# Interface changes in a minibinder against a Clostridium GIY-YIG nuclease family protein

The starting design was a helical minibinder of 94 residues, set against a largely helical face of a GIY-YIG nuclease family protein from Clostridium. Every structure and binding outcome described here was predicted by computation, and none was measured.

Target sequence: MSYIYCIKDKSTDKVLYVGQSKNADRRKQEHFRDIKNKKHKIKQLNKYSVEELDFKVLLELKTDNSLVKAIAELMCIDLLHPLNKCLIQGFRAGTVTFARTGNKEFCTDVINLIKKHFT

Starting binder sequence: MSEKEKLIKEAEEMLKELEEKSKGASKKEIKKLSKDALKEVAKKAKKVFKDPDFVHAFVLLMAMKVGRNAKKNGVNPMEAASDPATNYFNKNLQ

The two are predicted to dock like this:
């Protein structure tokens, strides 16, 4: 079971971060610790106090297919526009990585659909 | 035309129809149209793809587009697209 989660600004309801983890509770604590200590990789998050932030699970994913999980995470990033949206650019550069993880015909078909519909 | 190409063409036509019907529609109507479109896309994809992971991936790609349409019309894209698409596959992948 994998979870797609977000960190939100409580006052604006704006989504600031989208991530994926098999252990959402652990990732929440790690994120909030890093933000509290001003050490988060997404520097704009360090400007918040933890009390201003909310952590929510967006999706529960029962599939074990890594490409399907990656598409679900990218869907949430595409629709919610968080501060860590650089993953969309990394997805374009990393489409070859997804081709290595499963059936090559399946991955090629999915990648072609993504390319056709991402303009 | 292959079955996959026909599926893609039908899905694109369904998306265009959703976009047209969303013009002037209430938020409640757009949410229902979005969920119905995703259900229909899933039914069609099951006839073409034998692997449930292909069906899942195809519906999530369509959910990005359905969700963008919902967001453009002031409708929550998670409620209209992401949640229905994910709930469908969590049920059918068990």
């Amino acid at each position: 079971m994998s979870y797609i989660y977000c960190i939100k600004d409580k006052s604006t309801d704006k989504v600031l971060y989208v991530g994926q983890s098999k252990n959402a509770d652990r990732r929440k604590q790690e994120h909030f610790r890093d933000i509290k200590n001003k050490k988060h990789k997404i520097k704009q998050l360090n400007k918040y106090s933890v009390e201003e932030l909310d952590f929510k699970v967006l999706l529960e994913l029962k599939t074990d297919n890594s490409l399907v999980k990656a598409i679900a995470e990218l869907m949430c990033i595409d629709l919610l526009h968080p501060l860590n949206k650089c993953l969309i650019q990394g997805f374009r550069a990393g489409t070859v990585t997804f081709a290595r993880t499963g059936n090559k015909e399946f991955c090629t078909d999915v990648i072609n659909l993504i390319k056709k519909h991402f303009t | 035309m292959s079955e996959k190409e026909k599926l893609i063409k039908e899905a694109e036509e369904m998306l265009k129809e959703l976009e047209e019907k969303s013009k002037g529609a209430s938020k409640k109507e757009i949410k229902k149209l979005s969920k119905d479109a995703l259900k229909e896309v899933a039914k069609k994809a099951k006839k073409v793809f034998k692997d449930p992971d292909f069906v899942h991936a195809f519906v999530l790609l369509m959910a990005m587009k359905v969700g963008r349409n919902a967001k453009k019309n002031g409708v929550n894209p998670m409620e209209a697209a992401s949640d229905p698409a994910t709930n469908y596959f969590n049920k059918n992948l068990q």

Binder helix 3 formed the centre of the interface. Its F54, F58, L60, L61 and M64 covered a hydrophobic surface that included target I71, M75, F106 and L113, flanked by polar contacts from binder D53, R68 and K71. Helix 4 lay along target residues L58 to K62, while helix 1 reached target D109 and L113.

Each mutant was compared with the template, meaning the best design up to that point. All changes were made in the binder, and target residues are labelled as such.

## 1. F58->I

F58->I in helix 3 was predicted to be tolerated, with binding about unchanged, and was not carried forward. Phenylalanine had rested against target L113, which isoleucine only grazed. The ring's contact therefore seemed to contribute little.

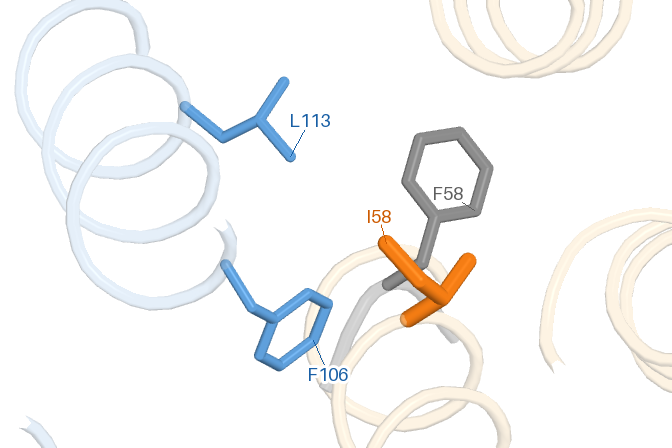
F58->I near target F106 and L113, with the old side chain in gray, the new one in orange and target residues in blue. Only one of the repeated predictions is pictured each time, with dashes for its possible hydrogen bonds; the text goes by what most predictions agree on, which may be fewer bonds.

## 2. A63->Q

Predicted binding was reduced by A63->Q in helix 3. Like alanine, glutamine only brushed target M75 and L79. However, binder M78, S82 and T86 lost their respective contacts with target L58, M75 and L59, while binder F89 gained one with target L59. The longer side chain may have disturbed the seating of helix 4.

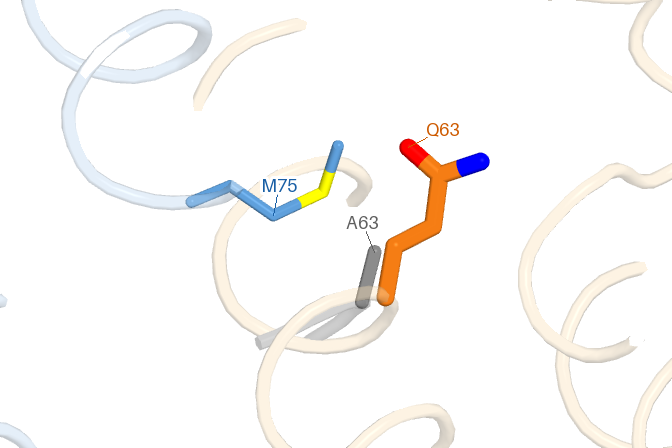
A63->Q beside target M75.

## 3. I8->Q, F54->W and H56->E

Together, I8->Q, F54->W and H56->E were predicted to be damaging. Q8 in helix 1 still met target L113, and W54 extended its reach to target D109 and L113, but E56 largely withdrew from target V68. The binder shifted and helix 4 lost contacts. The broader footprint of tryptophan thus brought no net benefit in this combination.

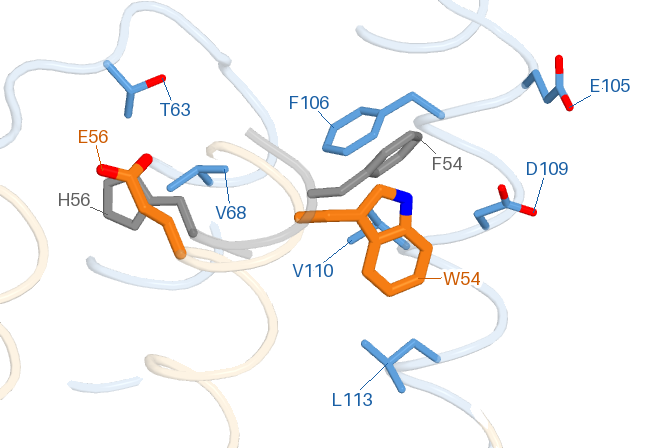
F54->W and H56->E with target V68, F106, D109, V110 and L113.

## 4. K4->L, R68->K and N90->K

The mutant carrying K4->L, R68->K and N90->K had greatly reduced predicted binding. In the template, K4 and R68 formed salt bridges with target D109 and D78, and N90 hydrogen-bonded to the backbone of target E60 and K62. The mutant could not be placed reliably, perhaps because polar anchors on three helices were altered at once.

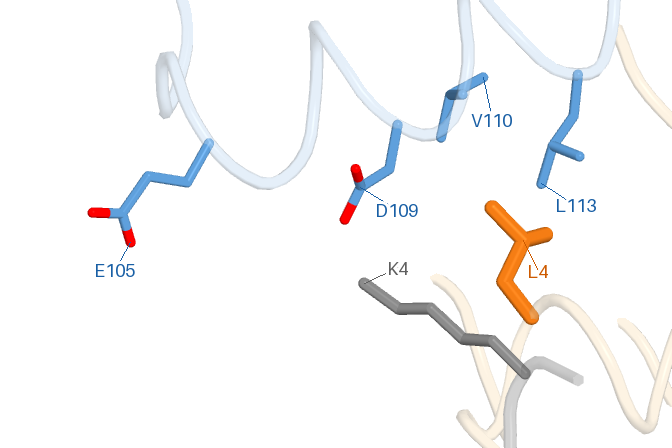
K4->L near target E105, D109, V110 and L113.

## 5. F54->N, P77->K and A81->V

Combining F54->N, P77->K and A81->V was predicted to be severely damaging. N54 kept target F106 but lost target V110. In helix 4, K77 added target L80 and V81 newly reached target M75. The binder moved, losing the K71 hydrogen bond to target L79 and the M78 contacts with target L58 and L59. Extra bulk on helix 4 was a possible cause, though no change was isolated.

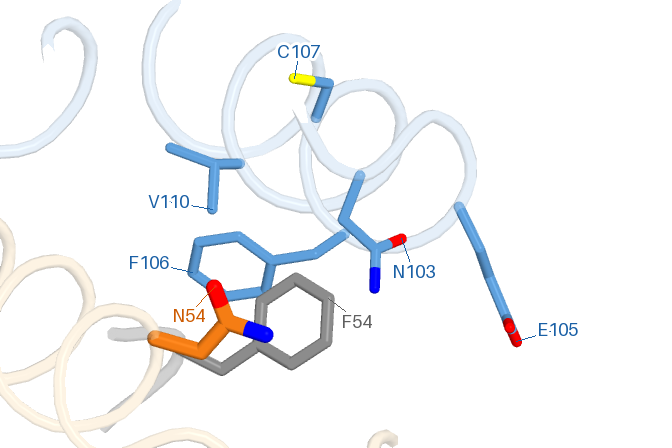
F54->N among target N103, E105, F106 and V110.

## 6. F54->M, L61->D and M78->I

Predicted binding was sharply reduced with F54->M, L61->D and M78->I, and no dependable bound arrangement emerged. All three original residues had made hydrophobic contacts, with binder L61 lying centrally against target I71, L113 and I114. Burying a carboxylate there would be costly, making aspartate the likeliest cause, although the other changes may have contributed.

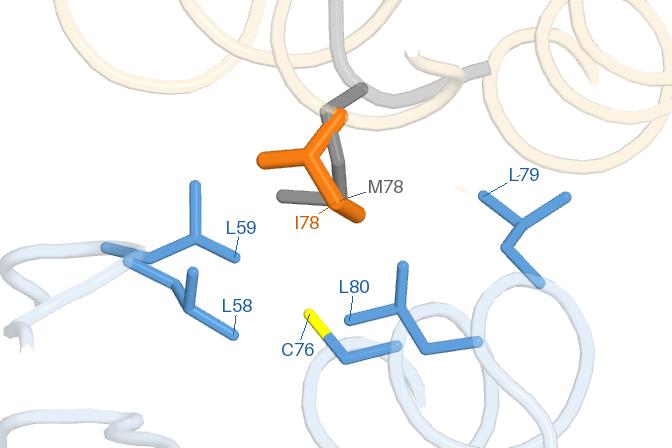
M78->I with target L58, L59, C76, L79 and L80.

## 7. F58->Y, R68->M and S82->P

F58->Y, R68->M and S82->P were jointly predicted to be highly damaging. The binder's position became too uncertain to assign new contacts. Methionine could not reproduce the R68 salt bridge with target D78, and proline may have distorted helix 4 where S82 had met target M75.

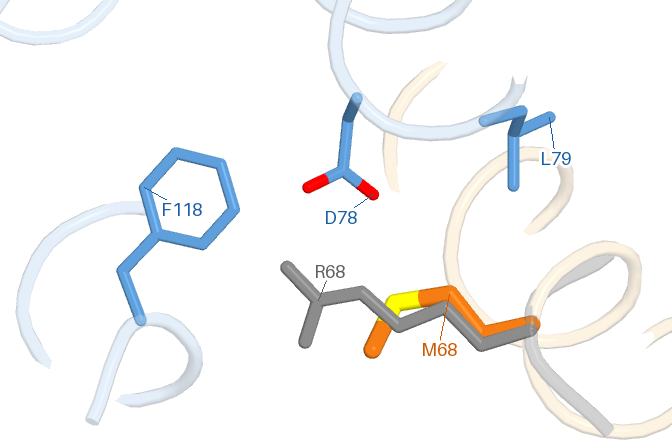
R68->M laid onto the template's pose, near target D78, L79 and F118.

## 8. S82->D, D83->E and Q94->N

With S82->D, D83->E and Q94->N, predicted binding was reduced. D82 gave up target M75 and only skimmed target L59, while E83 and the terminal N94 made no lasting contact. Binder N90 also lost its hydrogen bonds to the target backbone. An added negative charge beside this nonpolar patch may have loosened helix 4.

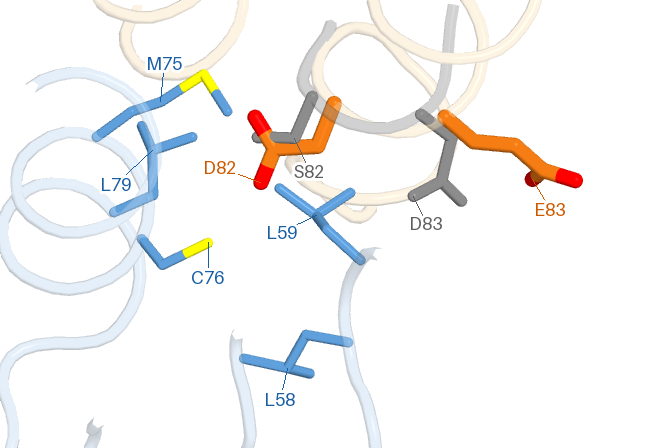
S82->D and D83->E near target L58, L59 and M75.

## 9. A63->F

The single change A63->F was predicted to be strongly damaging. Phenylalanine made fuller contact with target M75 and L79 than alanine had, but the binder shifted. M78, S82 and T86 lost target C76, M75 and L59, respectively. As with glutamine, a larger residue here appeared to compete with helix 4 for space.

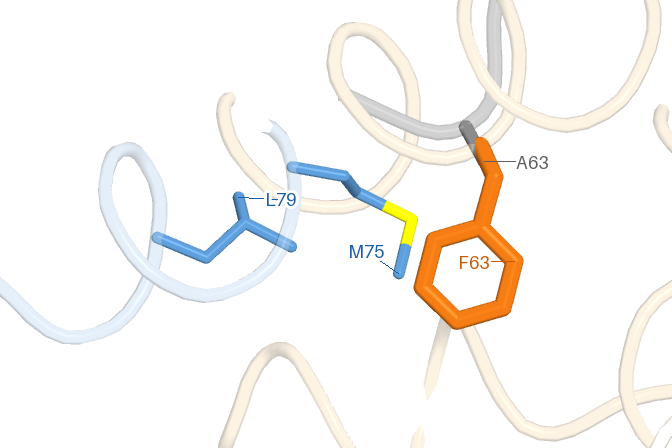
A63->F beside target M75 and L79.

## 10. F54->I

Predicted binding was essentially unchanged by F54->I, and the template was kept. Isoleucine, near the start of helix 3, retained target F106 but not target V110. This suggested that neither the aromatic ring nor its wider reach was essential.

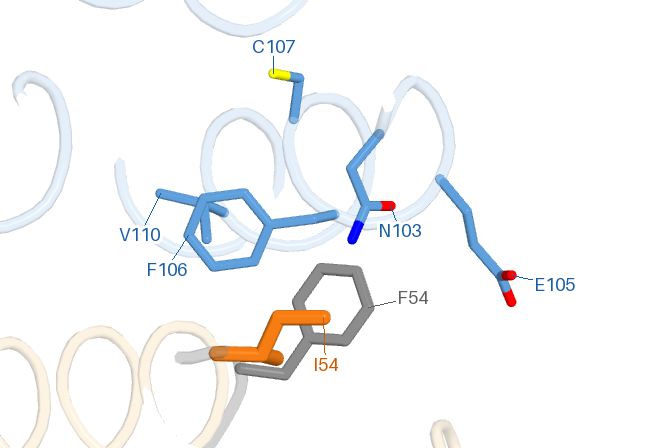
F54->I with target N103, E105, F106 and V110.

## 11. D53->L, F58->Y and N90->Q

The changes D53->L, F58->Y and N90->Q greatly reduced predicted binding and left no trustworthy placement. Leucine lacked the polar group with which D53 could hydrogen-bond to target N65, and glutamine may have been too long to preserve the N90 bonds to the target backbone. Tyrosine at position 58 was not tested alone, so its share remained unknown.

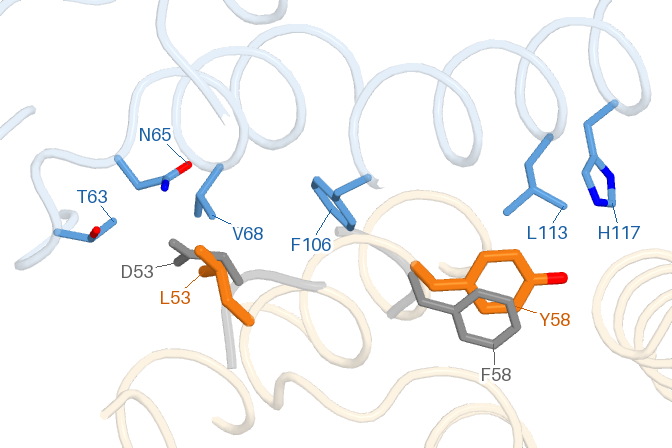
D53->L and F58->Y near target N65, V68, F106, L113 and H117.

## 12. I8->V, F58->M and R68->K

The mutant with I8->V, F58->M and R68->K showed reduced predicted binding. V8 still touched target L113 and K68 preserved the salt bridge with target D78, whereas M58 lost steady contact. Because weakening the position 58 contact had been tolerated earlier, the contacts did not clearly explain this result.

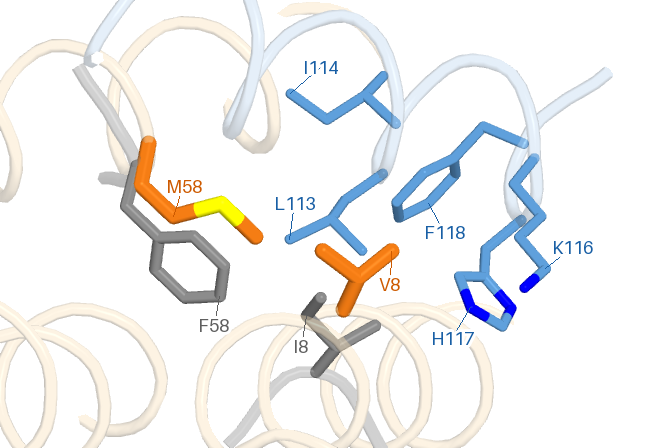
I8->V and F58->M with target L113, I114, K116 and H117.

## 13. F54->K

F54->K was predicted to be advantageous, and this mutant became the template. Lysine kept contact with target F106 and gave up target V110. Binder F49 also settled against target F106, while M78 lost target L58. Isoleucine had made the same direct contact without benefit, so lysine's charge may have mattered, possibly by complementing nearby target E105.

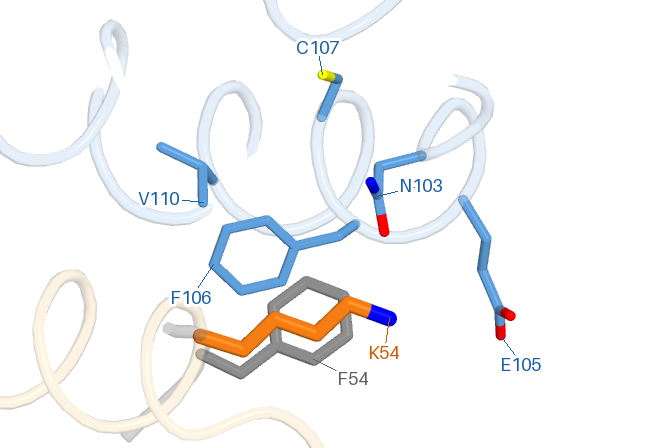
F54->K among target N103, E105, F106 and V110.

## 14. N90->L

N90->L, made on the template that now carried K54, reduced predicted binding. Leucine still lay against target K62, but the hydrogen bonds to the backbone of target E60 and K62 disappeared. Binder S82 also moved from target M75 to target L59. This end of helix 4 appeared to need a polar partner for the target backbone.

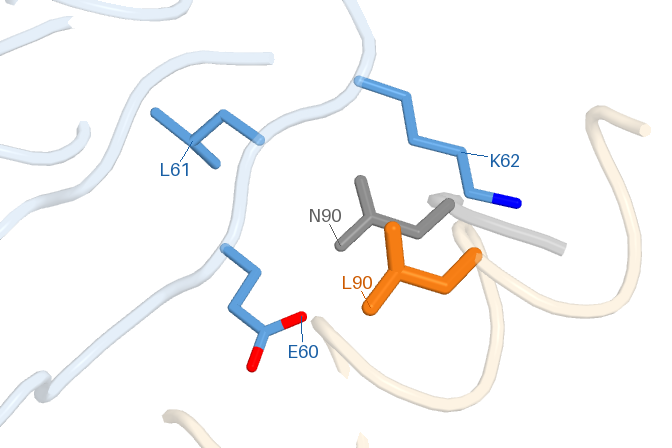
N90->L beside target E60, L61 and K62.

## 15. H56->L, M64->F and S82->T

H56->L, M64->F and S82->T together were predicted to be very damaging. L56 retained target V68, F64 added target D78 to the contacts made by methionine, and T82 reached target L59 as well as M75. These contacts offered no clear explanation, although a rigid ring at the central position 64 may have fitted less well than flexible methionine.

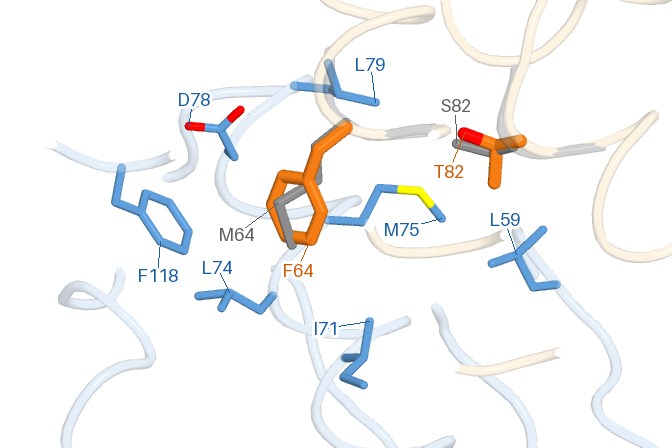
M64->F and S82->T with target L59, L74, M75, D78 and F118.

## 16. A63->Q

On the K54 template, A63->Q greatly reduced predicted binding. Alanine had lightly touched target M75, and glutamine added only a glancing contact with target L79. The binder shifted, separating I8 and F58 from target L113 and breaking a salt bridge between binder E12 and target K116. This again pointed to limited room at position 63.

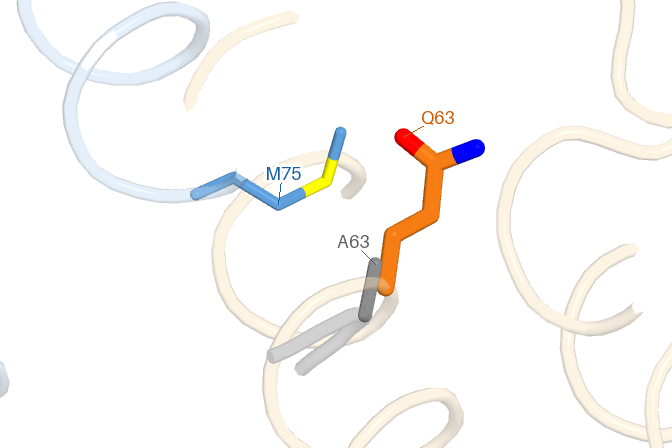
A63->Q next to target M75.

## 17. K31->E, A37->M and D83->I

Predicted binding was improved by K31->E, A37->M and D83->I, and all three entered the template. Positions 31 and 37 in helix 2 had no stable target contact before or after, and I83, like aspartate, only grazed target L58 and L59. Elsewhere, binder M64 and R68 gained contact with target H117, including a hydrogen bond from R68. Removing a charge beside the target leucines or adjusting the binder's own packing may have helped, but the changes were not separated.

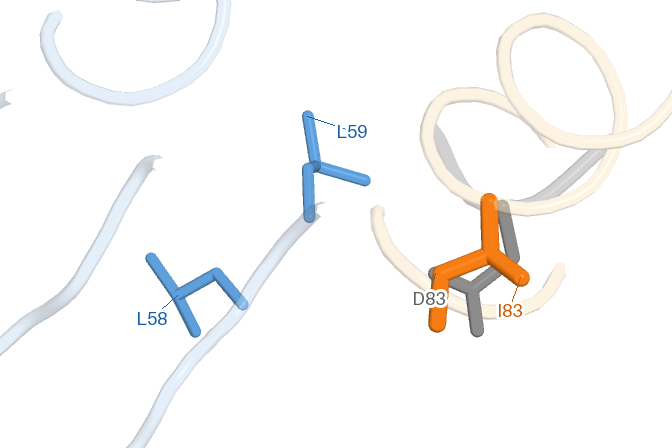
D83->I near target L58 and L59.

## 18. H56->E, L60->I and T86->I

The combination of H56->E, L60->I and T86->I was predicted to be damaging. E56 and I60 kept their predecessors' partners, and I86 touched target L61 in addition to target L59. However, binder F49 lost target F106, binder L61 lost target V110, and K54 lost a hydrogen bond to target N103. The cost may therefore have been indirect, through the seating of helix 3.

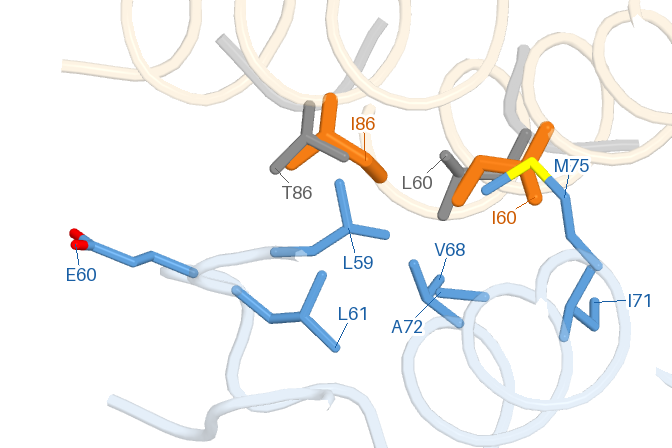
L60->I and T86->I with target L59, L61, I71, A72 and M75.

## 19. K71->L

Predicted binding was reduced by K71->L in helix 3. Lysine had hydrogen-bonded to the backbone of target L79, whereas leucine made only a nonpolar contact with that residue. Carbonyls near the end of a helix often lack partners, which may explain the preference for a donor here.

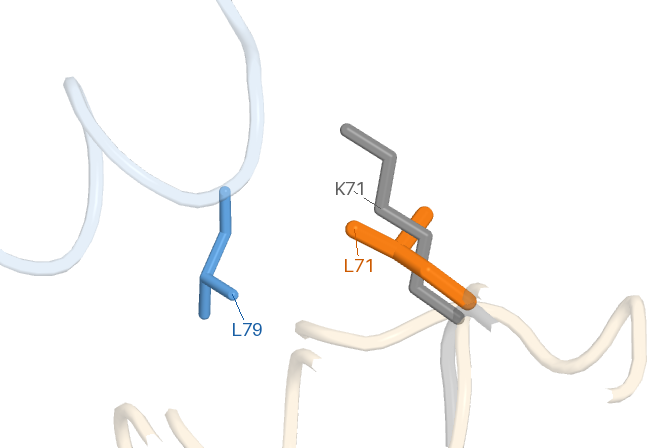
K71->L beside target L79.

## The final design and what the target favors

The best design carried K31->E, A37->M, F54->K and D83->I. Its predicted binding was greatly improved over the start, and its interface was modelled with confidence.

Final binder sequence: MSEKEKLIKEAEEMLKELEEKSKGASKKEIEKLSKDMLKEVAKKAKKVFKDPDKVHAFVLLMAMKVGRNAKKNGVNPMEAASIPATNYFNKNLQ

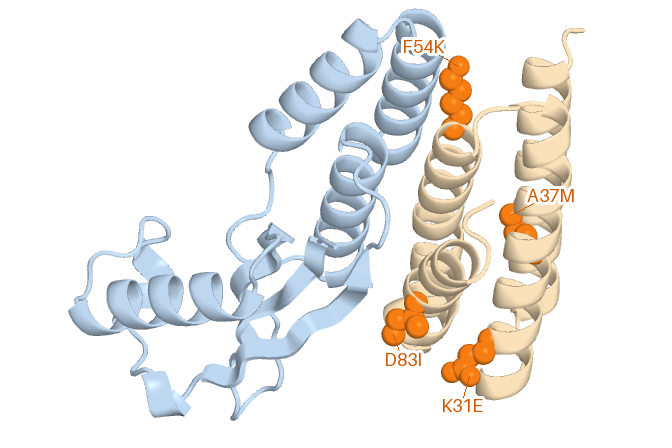
The whole final complex, with the target in pale blue, the binder in pale orange and side chains that differ from the start as orange spheres.

The predictions favored a nonpolar centre on helix 3, with binder L60, L61 and M64 covering the surface around target I71, M75, L113 and F118. Helix 4 sat alongside, with M78, S82 and T86 against the patch around target L59, M75 and C76. These binder positions were changed only in combinations, so their individual needs remained inferences.

Around that centre, the predictions favored polar side chains. Single changes supported lysine at position 54, which in the final design lay against target F98 and F106 and hydrogen-bonded to target N103. They also supported K71 and N90 as partners for the target backbone. The salt bridges of binder K4, E12 and R68 and the hydrogen bond of D53 completed the rim, though none was tested alone. Position 58 did not appear to need an aromatic ring.

The predictions argued most clearly against enlarging binder A63 or replacing K71 or N90 with leucine. With less certainty, they also disfavored aspartate at binder positions 61 and 82, proline within helix 4, and added bulk that gained a local contact while unseating the rest of the interface.